# Nanobody variants against an Actinomycetes acyl-ACP desaturase

Target, acyl-ACP desaturase: MDLLPEETLYRQYMEFFELAERRRRWSVFDDIPWDKWQEQSRDESLAQCAETFLGVEMYLPDYVAEGLNVVRESFGQAWFQVNWGYEESKHALALKEFLLRTGQRTDEQVREFEKRVLSRRWTMPFSTPRRMFVYGAIQEKTTWMSYRQQLNRARDLGDPVMAEICRYIARDEAAHADFYRRTLQACLQEDYEGTLKDIAYVVKEFKMPAYDLLPDYDKRLAVMQVIGIDREVFFRDVLMPTLKKVGVSRRDLVRARGQLRRDGQDQGEDA

Starting nanobody, numbered sequentially along the chain: DVQLVESGGGLVQPGGSLRLSCAASESNLSDYAMAWYRQGPGEQRELVAVIYLSGITAYADSVKGRFTISRDNAKNMVYLLMSNLRPEDTAVYYCNRINDGPWGQGTQVTVSS

A model of the two together, with the target as the first chain:
Amino acid sequence: MDLLPEETLYRQYMEFFELAERRRRWSVFDDIPWDKWQEQSRDESLAQCAETFLGVEMYLPDYVAEGLNVVRESFGQAWFQVNWGYEESKHALALKEFLLRTGQRTDEQVREFEKRVLSRRWTMPFSTPRRMFVYGAIQEKTTWMSYRQQLNRARDLGDPVMAEICRYIARDEAAHADFYRRTLQACLQEDYEGTLKDIAYVVKEFKMPAYDLLPDYDKRLAVMQVIGIDREVFFRDVLMPTLKKVGVSRRDLVRARGQLRRDGQDQGEDA
Amino acid sequence: DVQLVESGGGLVQPGGSLRLSCAASESNLSDYAMAWYRQGPGEQRELVAVIYLSGITAYADSVKGRFTISRDNAKNMVYLLMSNLRPEDTAVYYCNRINDGPWGQGTQVTVSS
């Protein structure tokens, strides 16, 4: 009986690690065709999306520290967080290098942006492991969709540099989403109704990480919508497919949300 | 839509042996770590054995030394060789990726004196 949730989470991490090392490793410097970028590819909307996602990534120290604290006692989940943090740091490096090497931002502009971003601190909105796993399953698929939209625009512009950056990042996000989805499936097997309540809670409260911390977020949101990153695409292409894949129906979600209102949890945690 | 088909189960006496097979028609199993699980009557599904891309294996304590997981990438097959079977090994056996779904129908192993 002791190959149980903790042992299976460790073995799941072992697979994630092995696949990352053998199939998904990439170099910001060697695998991105930096010398192929041309001025005709310049696009302020794509550059602003890159800057916005760089800003989200700048909170990586907070994400890792807070996430490790939540899952500290789970070797598989804690080691996944460390490896996840490494992979996410490459996303930040690639986006920053894109802005600088293409001249779409100066060193001074990036430094000023980073100073404003880092003047604030991100805190974990979900303090239990199961709610964190639910959040991860949805959030990583959301970033996957976002980088796919940026990839599509880069391809339309003939920008091979941003296209390859987005391709690699989206591949990493898909692997992260897969890891959390399978952890969520294990949670549903252990406690379907409790996990369903946590899903309903996280879905109700869902925000992109650092949603309210970035400067000028309303303007950034508008630009993301121009690229095709919006709430309708999120619901249709991220949320509902993720829930379907783990076997949660819309009816189950509606039922669990009604139960949360009767239990009063909607009021206590948002105030 | 990936389907995994388990086979090779049956009725066997204590101390006997069986070899279970796992096939997929639409995915390359060599791209994944693969696992065998089992579920006894009224019990939760439990991880029994795992084989990684590298060929490294791991086993539940209850089956170490008696069960061997292996893979044949050329045939796109994963196997579980079960030896020295005991009545408590009676279960439906499933193969899948670790903590993934959906699950196939499995293959029944019954160890009965």
């Amino acid at each position: 009986m002791d190959l149980l949730p903790e042992e299976t989470l460790y073995r799941q991490y072992m697979e994630f690690f092995e696949l990352a090392e053998r199939r998904r490793r990439w170099s910001v410097f060697d695998d991105i065709p930096w010398d192929k970028w041309q001025e005709q590819s310049r696009d302020e909307s794509l550059a602003q999306c890159a800057e916005t996602f760089l800003g989200v990534e700048m909170y990586l120290p907070d994400y890792v520290a807070e996430g490790l604290n939540v899952v500290r006692e789970s070797f598989g989940q804690a080691w996944f967080q460390v490896n996840w943090g490494y992979e996410e740091s490459k996303h930040a490096l690639a986006l920053k290098e894109f802005l600088l090497r293409t001249g779409q931002r100066t060193d001074e502009q990036v430094r000023e942006f980073e100073k404003r971003v880092l003047s604030r601190r991100w805190t974990m909105p979900f303090s239990t492991p199961r709610r964190m796993f639910v959040y991860g399953a949805i959030q990583e698929k959301t970033t996957w969709m976002s980088y796919r939209q940026q990839l599509n625009r880069a391809r339309d512009l003939g920008d091979p540099v941003m296209a390859e950056i987005c391709r690699y990042i989206a591949r990493d996000e898909a692997a992260h989403a897969d890891f959390y989805r399978r952890t969520l499936q294990a949670c549903l097997q252990e406690d379907y109704e409790g996990t369903l309540k946590d899903i309903a809670y996280v879905v109700k409260e869902f925000k992109m990480p650092a949603y309210d911390l970035l400067p000028d977020y309303d303007k950034r949101l508008a630009v993301m919508q121009v690229i095709g990153i919006d709430r309708e695409v999120f619901f249709r292409d991220v949320l509902m497919p993720t829930l379907k894949k783990v076997g949660v129906s819309r009816r189950d979600l509606v039922r669990a949300r009604g139960q949360l209102r009767r239990d009063g949890q909607d009021q206590g945690e948002d105030a | 839509d990936v389907q995994l088909v388990e086979s090779g189960g049956g009725l066997v006496q204590p101390g006997g042996s069986l070899r279970l097979s796992c096939a997929a028609s639409e995915s390359n199993l060599s791209d994944y770590a693969m696992a065998w699980y089992r579920q006894g009557p009224g019990e939760q599904r439990e991880l029994v054995a795992v084989i990684y891309l590298s060929g490294i294996t791991a086993y539940a304590d209850s089956v170490k030394g008696r069960f061997t997981i292996s893979r044949d990438n050329a045939k796109n097959m994963v196997y579980l060789l079960m030896s020295n079977l005991r009545p408590e090994d009676t279960a439906v056996y499933y193969c899948n990726r670790i903590n993934d779904g959906p699950w196939g129908q499995g293959t029944q192993v019954t160890v009965s004196s």

All structures here are computed rather than measured, so every effect on binding is a prediction.

## 1. Tyr32Arg and Arg97His

Put simply, Tyr32Arg with Arg97His is predicted to leave this binder sticking to the target about as tightly as before. In the binder's CDR3, Arg97 forms salt bridges with target Glu15 and Asp178, whereas histidine makes no lasting contact. In CDR1, Tyr32 only grazes Glu15, but the new arginine pairs with it. One arginine may therefore compensate for the loss of the other. The starting design remains the incumbent.

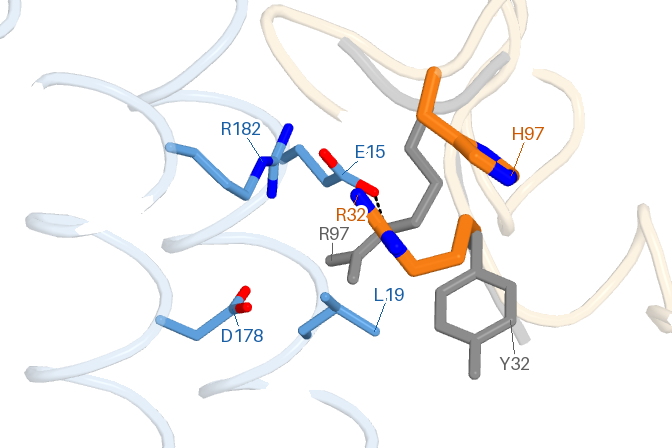
Tyr32Arg and Arg97His, with old side chains in gray, new ones in orange, and target Glu15, Leu19, Asp178 and Arg182 in blue. Here and below, any dashes link polar atoms that lie close in one sampled model; only those that persist from model to model count as bonds in the text.

## 2. Ala33Asn

The predicted grip of the Ala33Asn variant on the target loosens sharply. Ala33 in CDR1 rests against target Glu15 and hydrogen-bonds to it through the backbone. The variant cannot be placed reliably on the target, so its contacts are unknown, but a larger polar side chain may fit poorly so close to the helix. The incumbent stays.

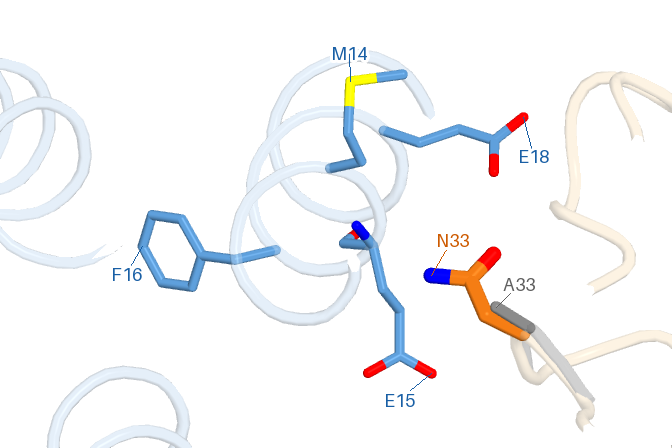
Ala33Asn laid onto the incumbent's pose, beside target Met14, Glu15, Phe16 and Glu18.

## 3. Ser54His

The Ser54His substitution greatly reduces predicted affinity for the target. Ser54 in CDR2 hydrogen-bonds to target Glu18 through both its backbone and its hydroxyl. With histidine, no dependable binding arrangement emerges. The ring is plausibly too bulky to reproduce serine's close hold on the carboxylate, and the mutation is dropped.

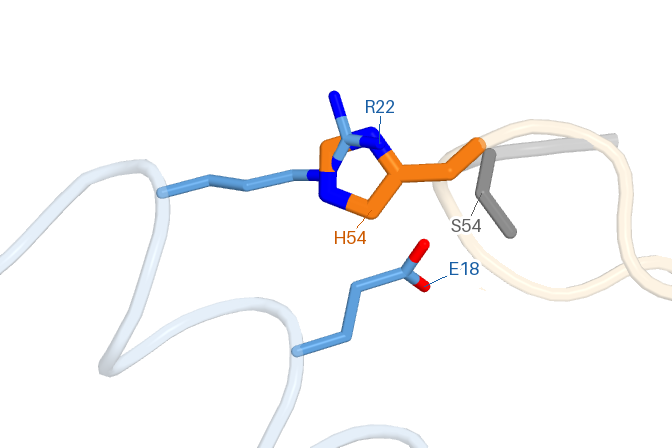
Ser54His laid onto the incumbent's pose, near target Glu18 and Arg22.

## 4. Ala33Val

Ala33Val is expected to favor complex formation. Valine still lies against target Glu15, although the backbone hydrogen bond is lost. Binder Tyr52 gains contact with target Glu18, and framework Leu47 trades target Thr8 for Arg11. Set beside the asparagine result, this suggests that position 33 accepts extra bulk when it is compact and nonpolar. This variant becomes the incumbent.

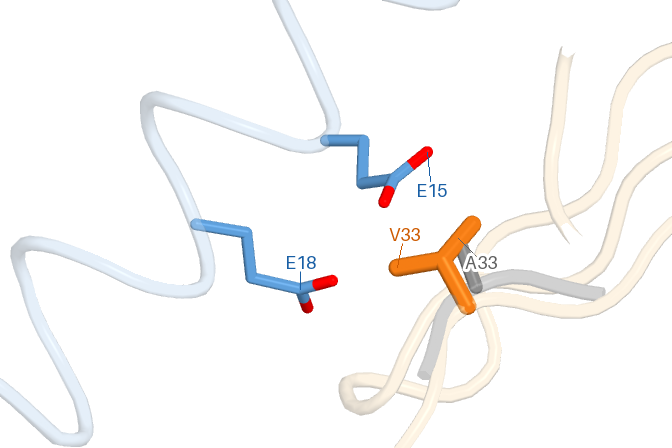
Ala33Val beside target Glu15 and Glu18.

## 5. Asp31Glu and Ala58Tyr

Applied to the incumbent, Asp31Glu with Ala58Tyr favors binding in the model. Ala58 in CDR2 touches only target Arg11, while the broad tyrosine ring reaches Glu7 as well. At binder position 31, a salt bridge with target Arg23 gives way to simple packing. Elsewhere, binder Asp1 pairs with target Lys245, and binder Arg97 settles against target Arg182. The added aromatic surface may help, but neither mutation is tested alone. Both are carried forward.

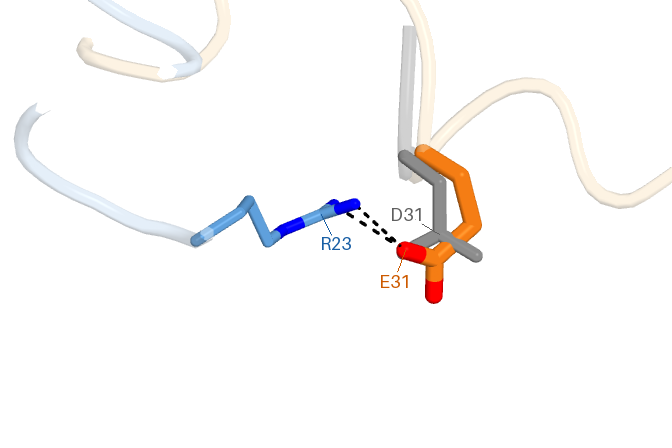
Asp31Glu beside target Arg23.

## 6. Tyr52Asn and Ile98Phe

Put simply, Tyr52Asn with Ile98Phe is predicted to make the binder stick far less tightly. In the incumbent, Tyr52 lies across target Met14, Glu15 and Glu18 and hydrogen-bonds to the Arg11 backbone. Binder Ile98 sits against target Arg11 and Gln12, with a backbone hydrogen bond to Arg182.

The variant docks differently: both new residues meet target Tyr192, and Asn52 bonds to the backbone of target Val246 and Gly247. The move suggests that the original site depends on at least one of the replaced side chains. Both are retained as they were.

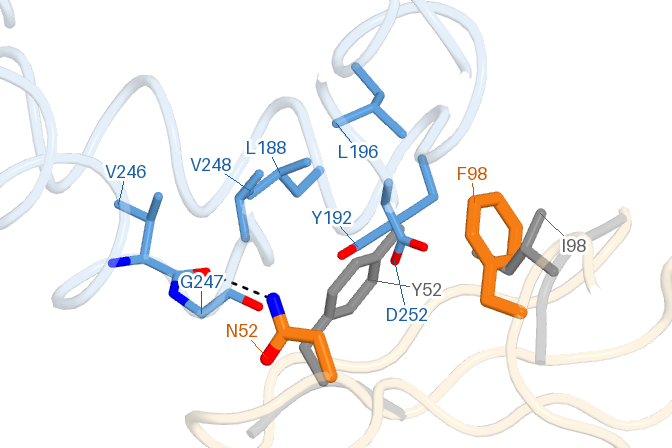
Tyr52Asn and Ile98Phe, with the incumbent laid onto the new pose near target Tyr192, Val246 and Gly247.

## 7. Asn28Asp

The modeled grip of the Asn28Asp variant neither tightens nor loosens appreciably. Neither residue makes a stable target contact from this CDR1 position, which probably explains why the added charge matters so little. The incumbent keeps Asn28.

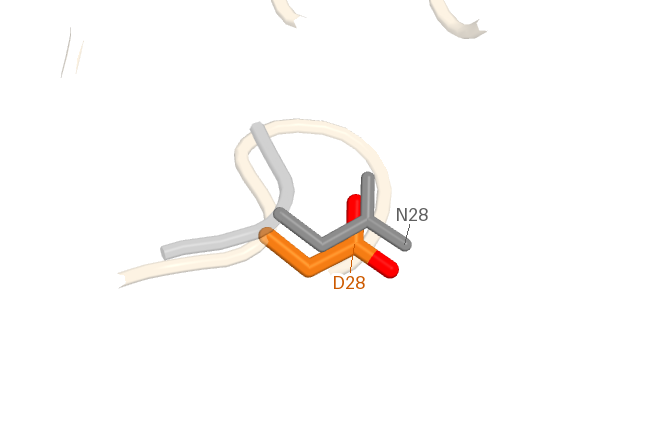
Asn28Asp, with no target residue close enough to be drawn.

## 8. Glu31Asp and Ile98Met

Together, the Glu31Asp and Ile98Met substitutions strongly reduce computed affinity. Binder Asp31 recovers its salt bridge with target Arg23. Met98 keeps the contacts with target Arg11 and Arg182 but touches Glu15 instead of Gln12, while its neighbor Arg97 loses the Glu15 salt bridge and its packing against Arg182. Disruption of CDR3 is a plausible cause, though the effects of the two mutations are not separated. Neither is kept.

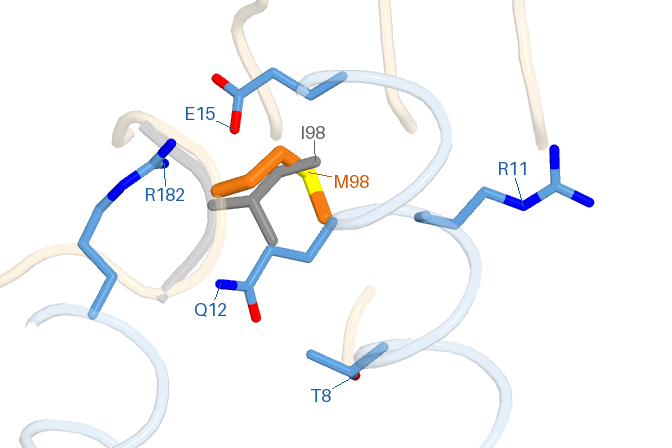
Ile98Met among target Thr8, Arg11, Gln12, Glu15 and Arg182.

## 9. Ile98Leu

Ile98Leu is predicted to disfavor complex formation. Like methionine, leucine exchanges target Gln12 for Glu15, and binder Arg97 again loses its Glu15 salt bridge and Arg182 packing. Binder Leu47 also parts from target Arg11. Leucine matches isoleucine in size and is similarly nonpolar, so the position of the branch appears to matter. Ile98 stays.

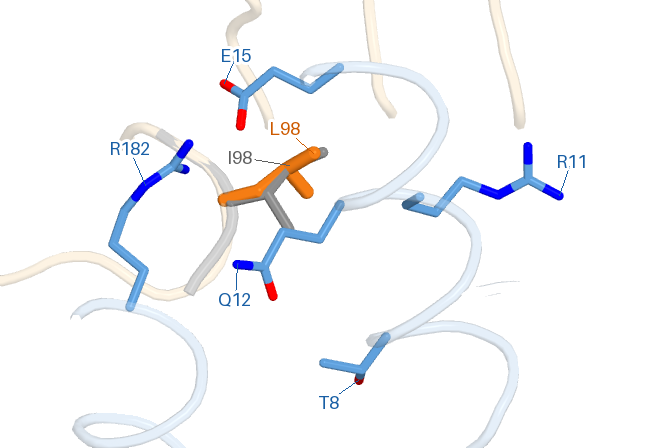
Ile98Leu among target Thr8, Arg11, Gln12, Glu15 and Arg182.

## 10. Tyr52Val and Leu53Phe

Applied to the incumbent, Tyr52Val with Leu53Phe heavily disfavors predicted binding. Binder Leu53 normally nestles against target Glu18, Leu19 and Arg22, with a backbone hydrogen bond to Glu18. In the variant the pose shifts: Val52 only brushes target Arg11, and Phe53 takes over the tyrosine's patch on Met14, Glu15 and Glu18. Binder Ser54 loses its hydrogen bonds to Glu18. New CDR1 contacts with target Glu15 and Leu19 apparently cannot compensate, and the incumbent stands.

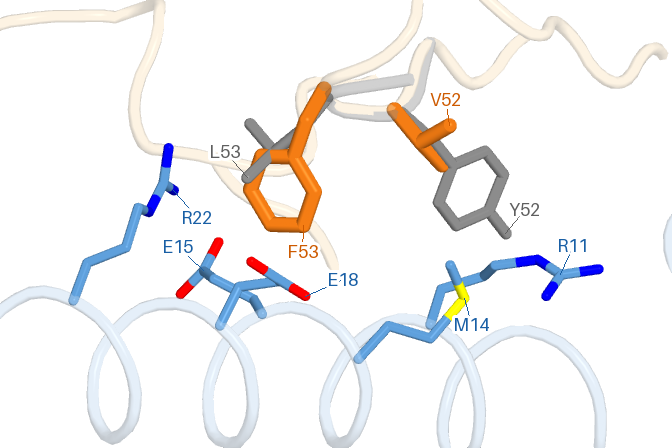
Tyr52Val and Leu53Phe, with the incumbent laid onto the new pose beside target Arg11, Met14, Glu15, Glu18 and Arg22.

## 11. Ser54Lys and Ile98Gln

Put simply, Ser54Lys with Ile98Gln makes the modeled binder stick much less tightly. The pair removes the hydroxyl that holds target Glu18 and the branched hydrocarbon that meets target Arg11 and Gln12. Lysine could in principle pair with Glu18, but the variant's placement is too uncertain to show any contacts. Either mutation could be responsible, and both are discarded.

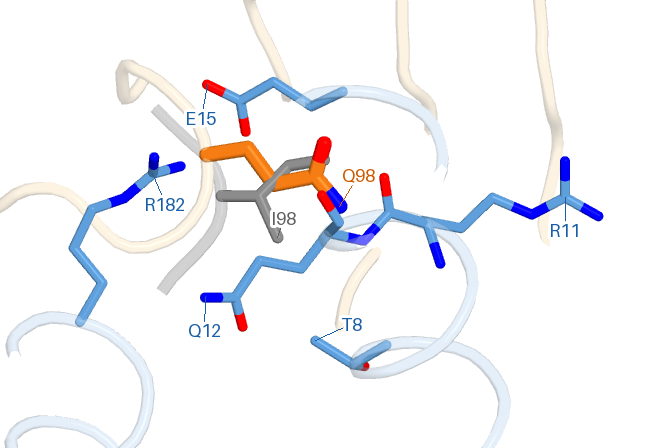
Ile98Gln laid onto the incumbent's pose, near target Arg11, Gln12, Glu15 and Arg182.

## 12. Tyr52Trp and Leu53Ile

The computed grip of the variant carrying Tyr52Trp and Leu53Ile loosens greatly. The incumbent's residues cover the target helix from Arg11 to Arg22, while their replacements yield no trustworthy pose. Aromatic and aliphatic character are both preserved, so this part of CDR2 seems to need a precise shape. The incumbent is unchanged.

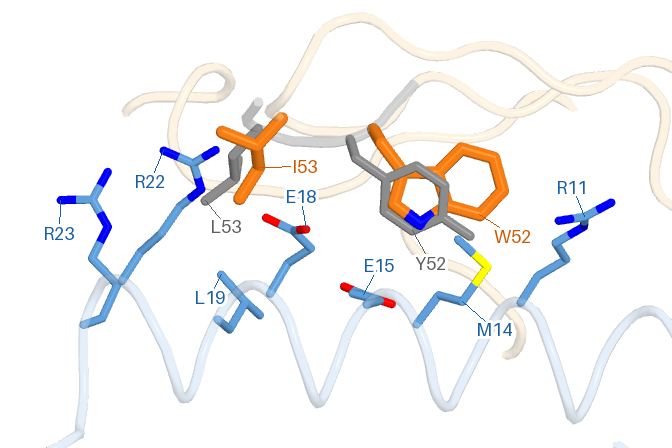
Tyr52Trp and Leu53Ile with target Arg11, Met14, Glu15, Glu18, Leu19 and Arg22.

## 13. Tyr58Leu and Ile98Phe

The Tyr58Leu and Ile98Phe substitutions sharply reduce expected affinity. Binder Tyr58 and Ile98 both lean on target Arg11, and once they are replaced the binder finds no convincing position. Both variants containing Phe98 fare badly, which hints that the ring fits poorly, although each carries a second mutation. Neither change is adopted.

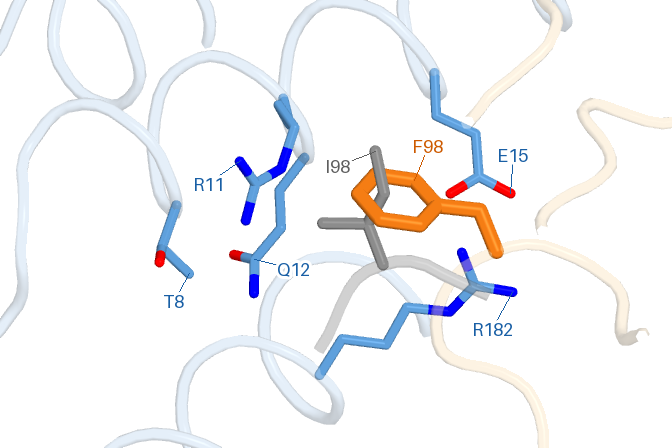
Ile98Phe with target Thr8, Arg11, Gln12, Glu15 and Arg182.

## 14. Asp100Glu and Gly101Thr

Asp100Glu with Gly101Thr is predicted to favor complex formation. In CDR3, Glu100 keeps aspartate's salt bridge with target Arg181 and its contact with Arg182, and adds a hydrogen bond to Gln185. Gly101 hardly reaches Gln185, whereas threonine rests against it and hydrogen-bonds to it. The backbone of binder Asn99 bonds to Gln185 too. This network presumably outweighs any repulsion between Glu100 and nearby target Asp178. The two mutations share the credit and enter the incumbent together.

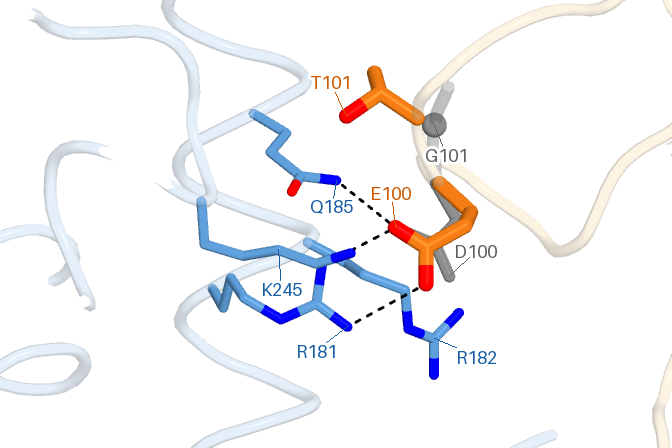
Asp100Glu and Gly101Thr beside target Arg181, Arg182, Gln185 and Lys245.

## 15. Arg97Gln

Applied to the incumbent, Arg97Gln disfavors binding in the model. Glutamine gives up the salt bridges with target Glu15 and Asp178 and only skims Glu15 and Arg182. Binder Asn99 and Glu100 also lose their hydrogen bonds to target Gln185. The positive charge thus seems useful despite sitting near target Arg181 and Arg182. Unlike the first variant, this one has no Arg32 to take over at Glu15. Arg97 stays.

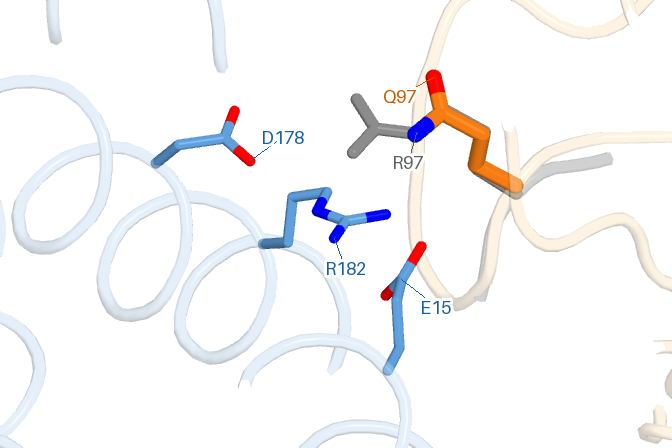
Arg97Gln beside target Glu15, Asp178 and Arg182.

## 16. Tyr58Asp and Glu100Ser

Put simply, Tyr58Asp with Glu100Ser is expected to make the binder stick far less tightly. Asp58 forms a salt bridge with target Arg11 in place of the ring's packing against Glu7 and Arg11. Ser100 loses the salt bridge with target Arg181 and scarcely reaches Arg182 or Gln185. Binder Tyr52 and Asn99 also lose their hydrogen bonds to Arg11 and Gln185, respectively. The new charge pair seems unable to offset these losses, and the incumbent holds.

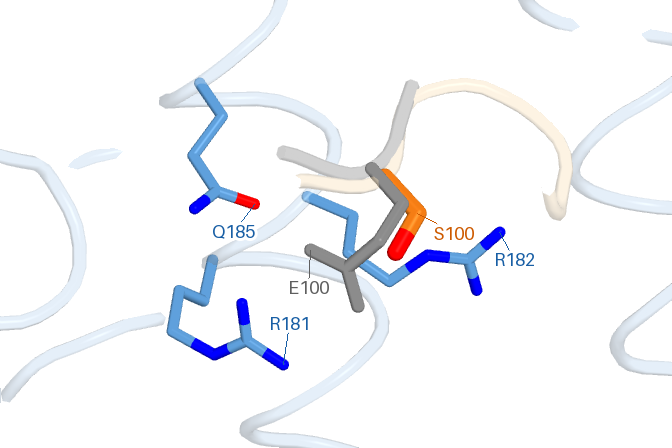
Glu100Ser beside target Arg181, Arg182 and Gln185.

## The resulting design

The best design is variant 14, which carries Asp31Glu, Ala33Val, Ala58Tyr, Asp100Glu and Gly101Thr. It is predicted to bind far better than the starting nanobody, and its interface is modeled with confidence.

Sequence: DVQLVESGGGLVQPGGSLRLSCAASESNLSEYVMAWYRQGPGEQRELVAVIYLSGITYYADSVKGRFTISRDNAKNMVYLLMSNLRPEDTAVYYCNRINETPWGQGTQVTVSS

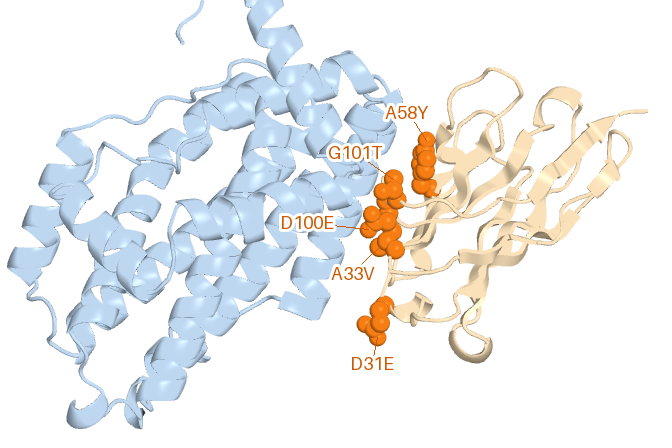
The whole final complex, with the target in pale blue, the binder in pale orange and the mutated side chains as orange spheres.

## What this target wants from a binder

Along the target's helical face from Glu7 to Arg23, the predictions favor closely fitted side chains. In CDR2, that means tyrosine at 52 across Met14, Glu15 and Glu18, leucine at 53 against Leu19 and Arg22, and a small hydrogen-bonding serine at 54 for Glu18. Position 33 prefers compact, nonpolar valine. Tyr58 over target Glu7 and Arg11 is favored jointly with Glu31, which forms a salt bridge with target Arg23 in the final model.

CDR3 links that face to the target's Asp178 to Ala186 stretch. Here the predictions favor arginine at 97 between Glu15 and Asp178, and beta-branched isoleucine at 98 against Arg11 and Gln12. They also favor glutamate at 100 for Arg181, together with threonine at 101, both joining binder Asn99 in hydrogen bonds to Gln185.

The models argue against asparagine at 33, bulky residues at 54, and removing the charge at 97 without another partner for target Glu15. They also disfavor shortening 58 and 100 together. Even conservative swaps are predicted to weaken binding at 98, or at 52 and 53 as a pair, where shape appears to matter as much as chemical class.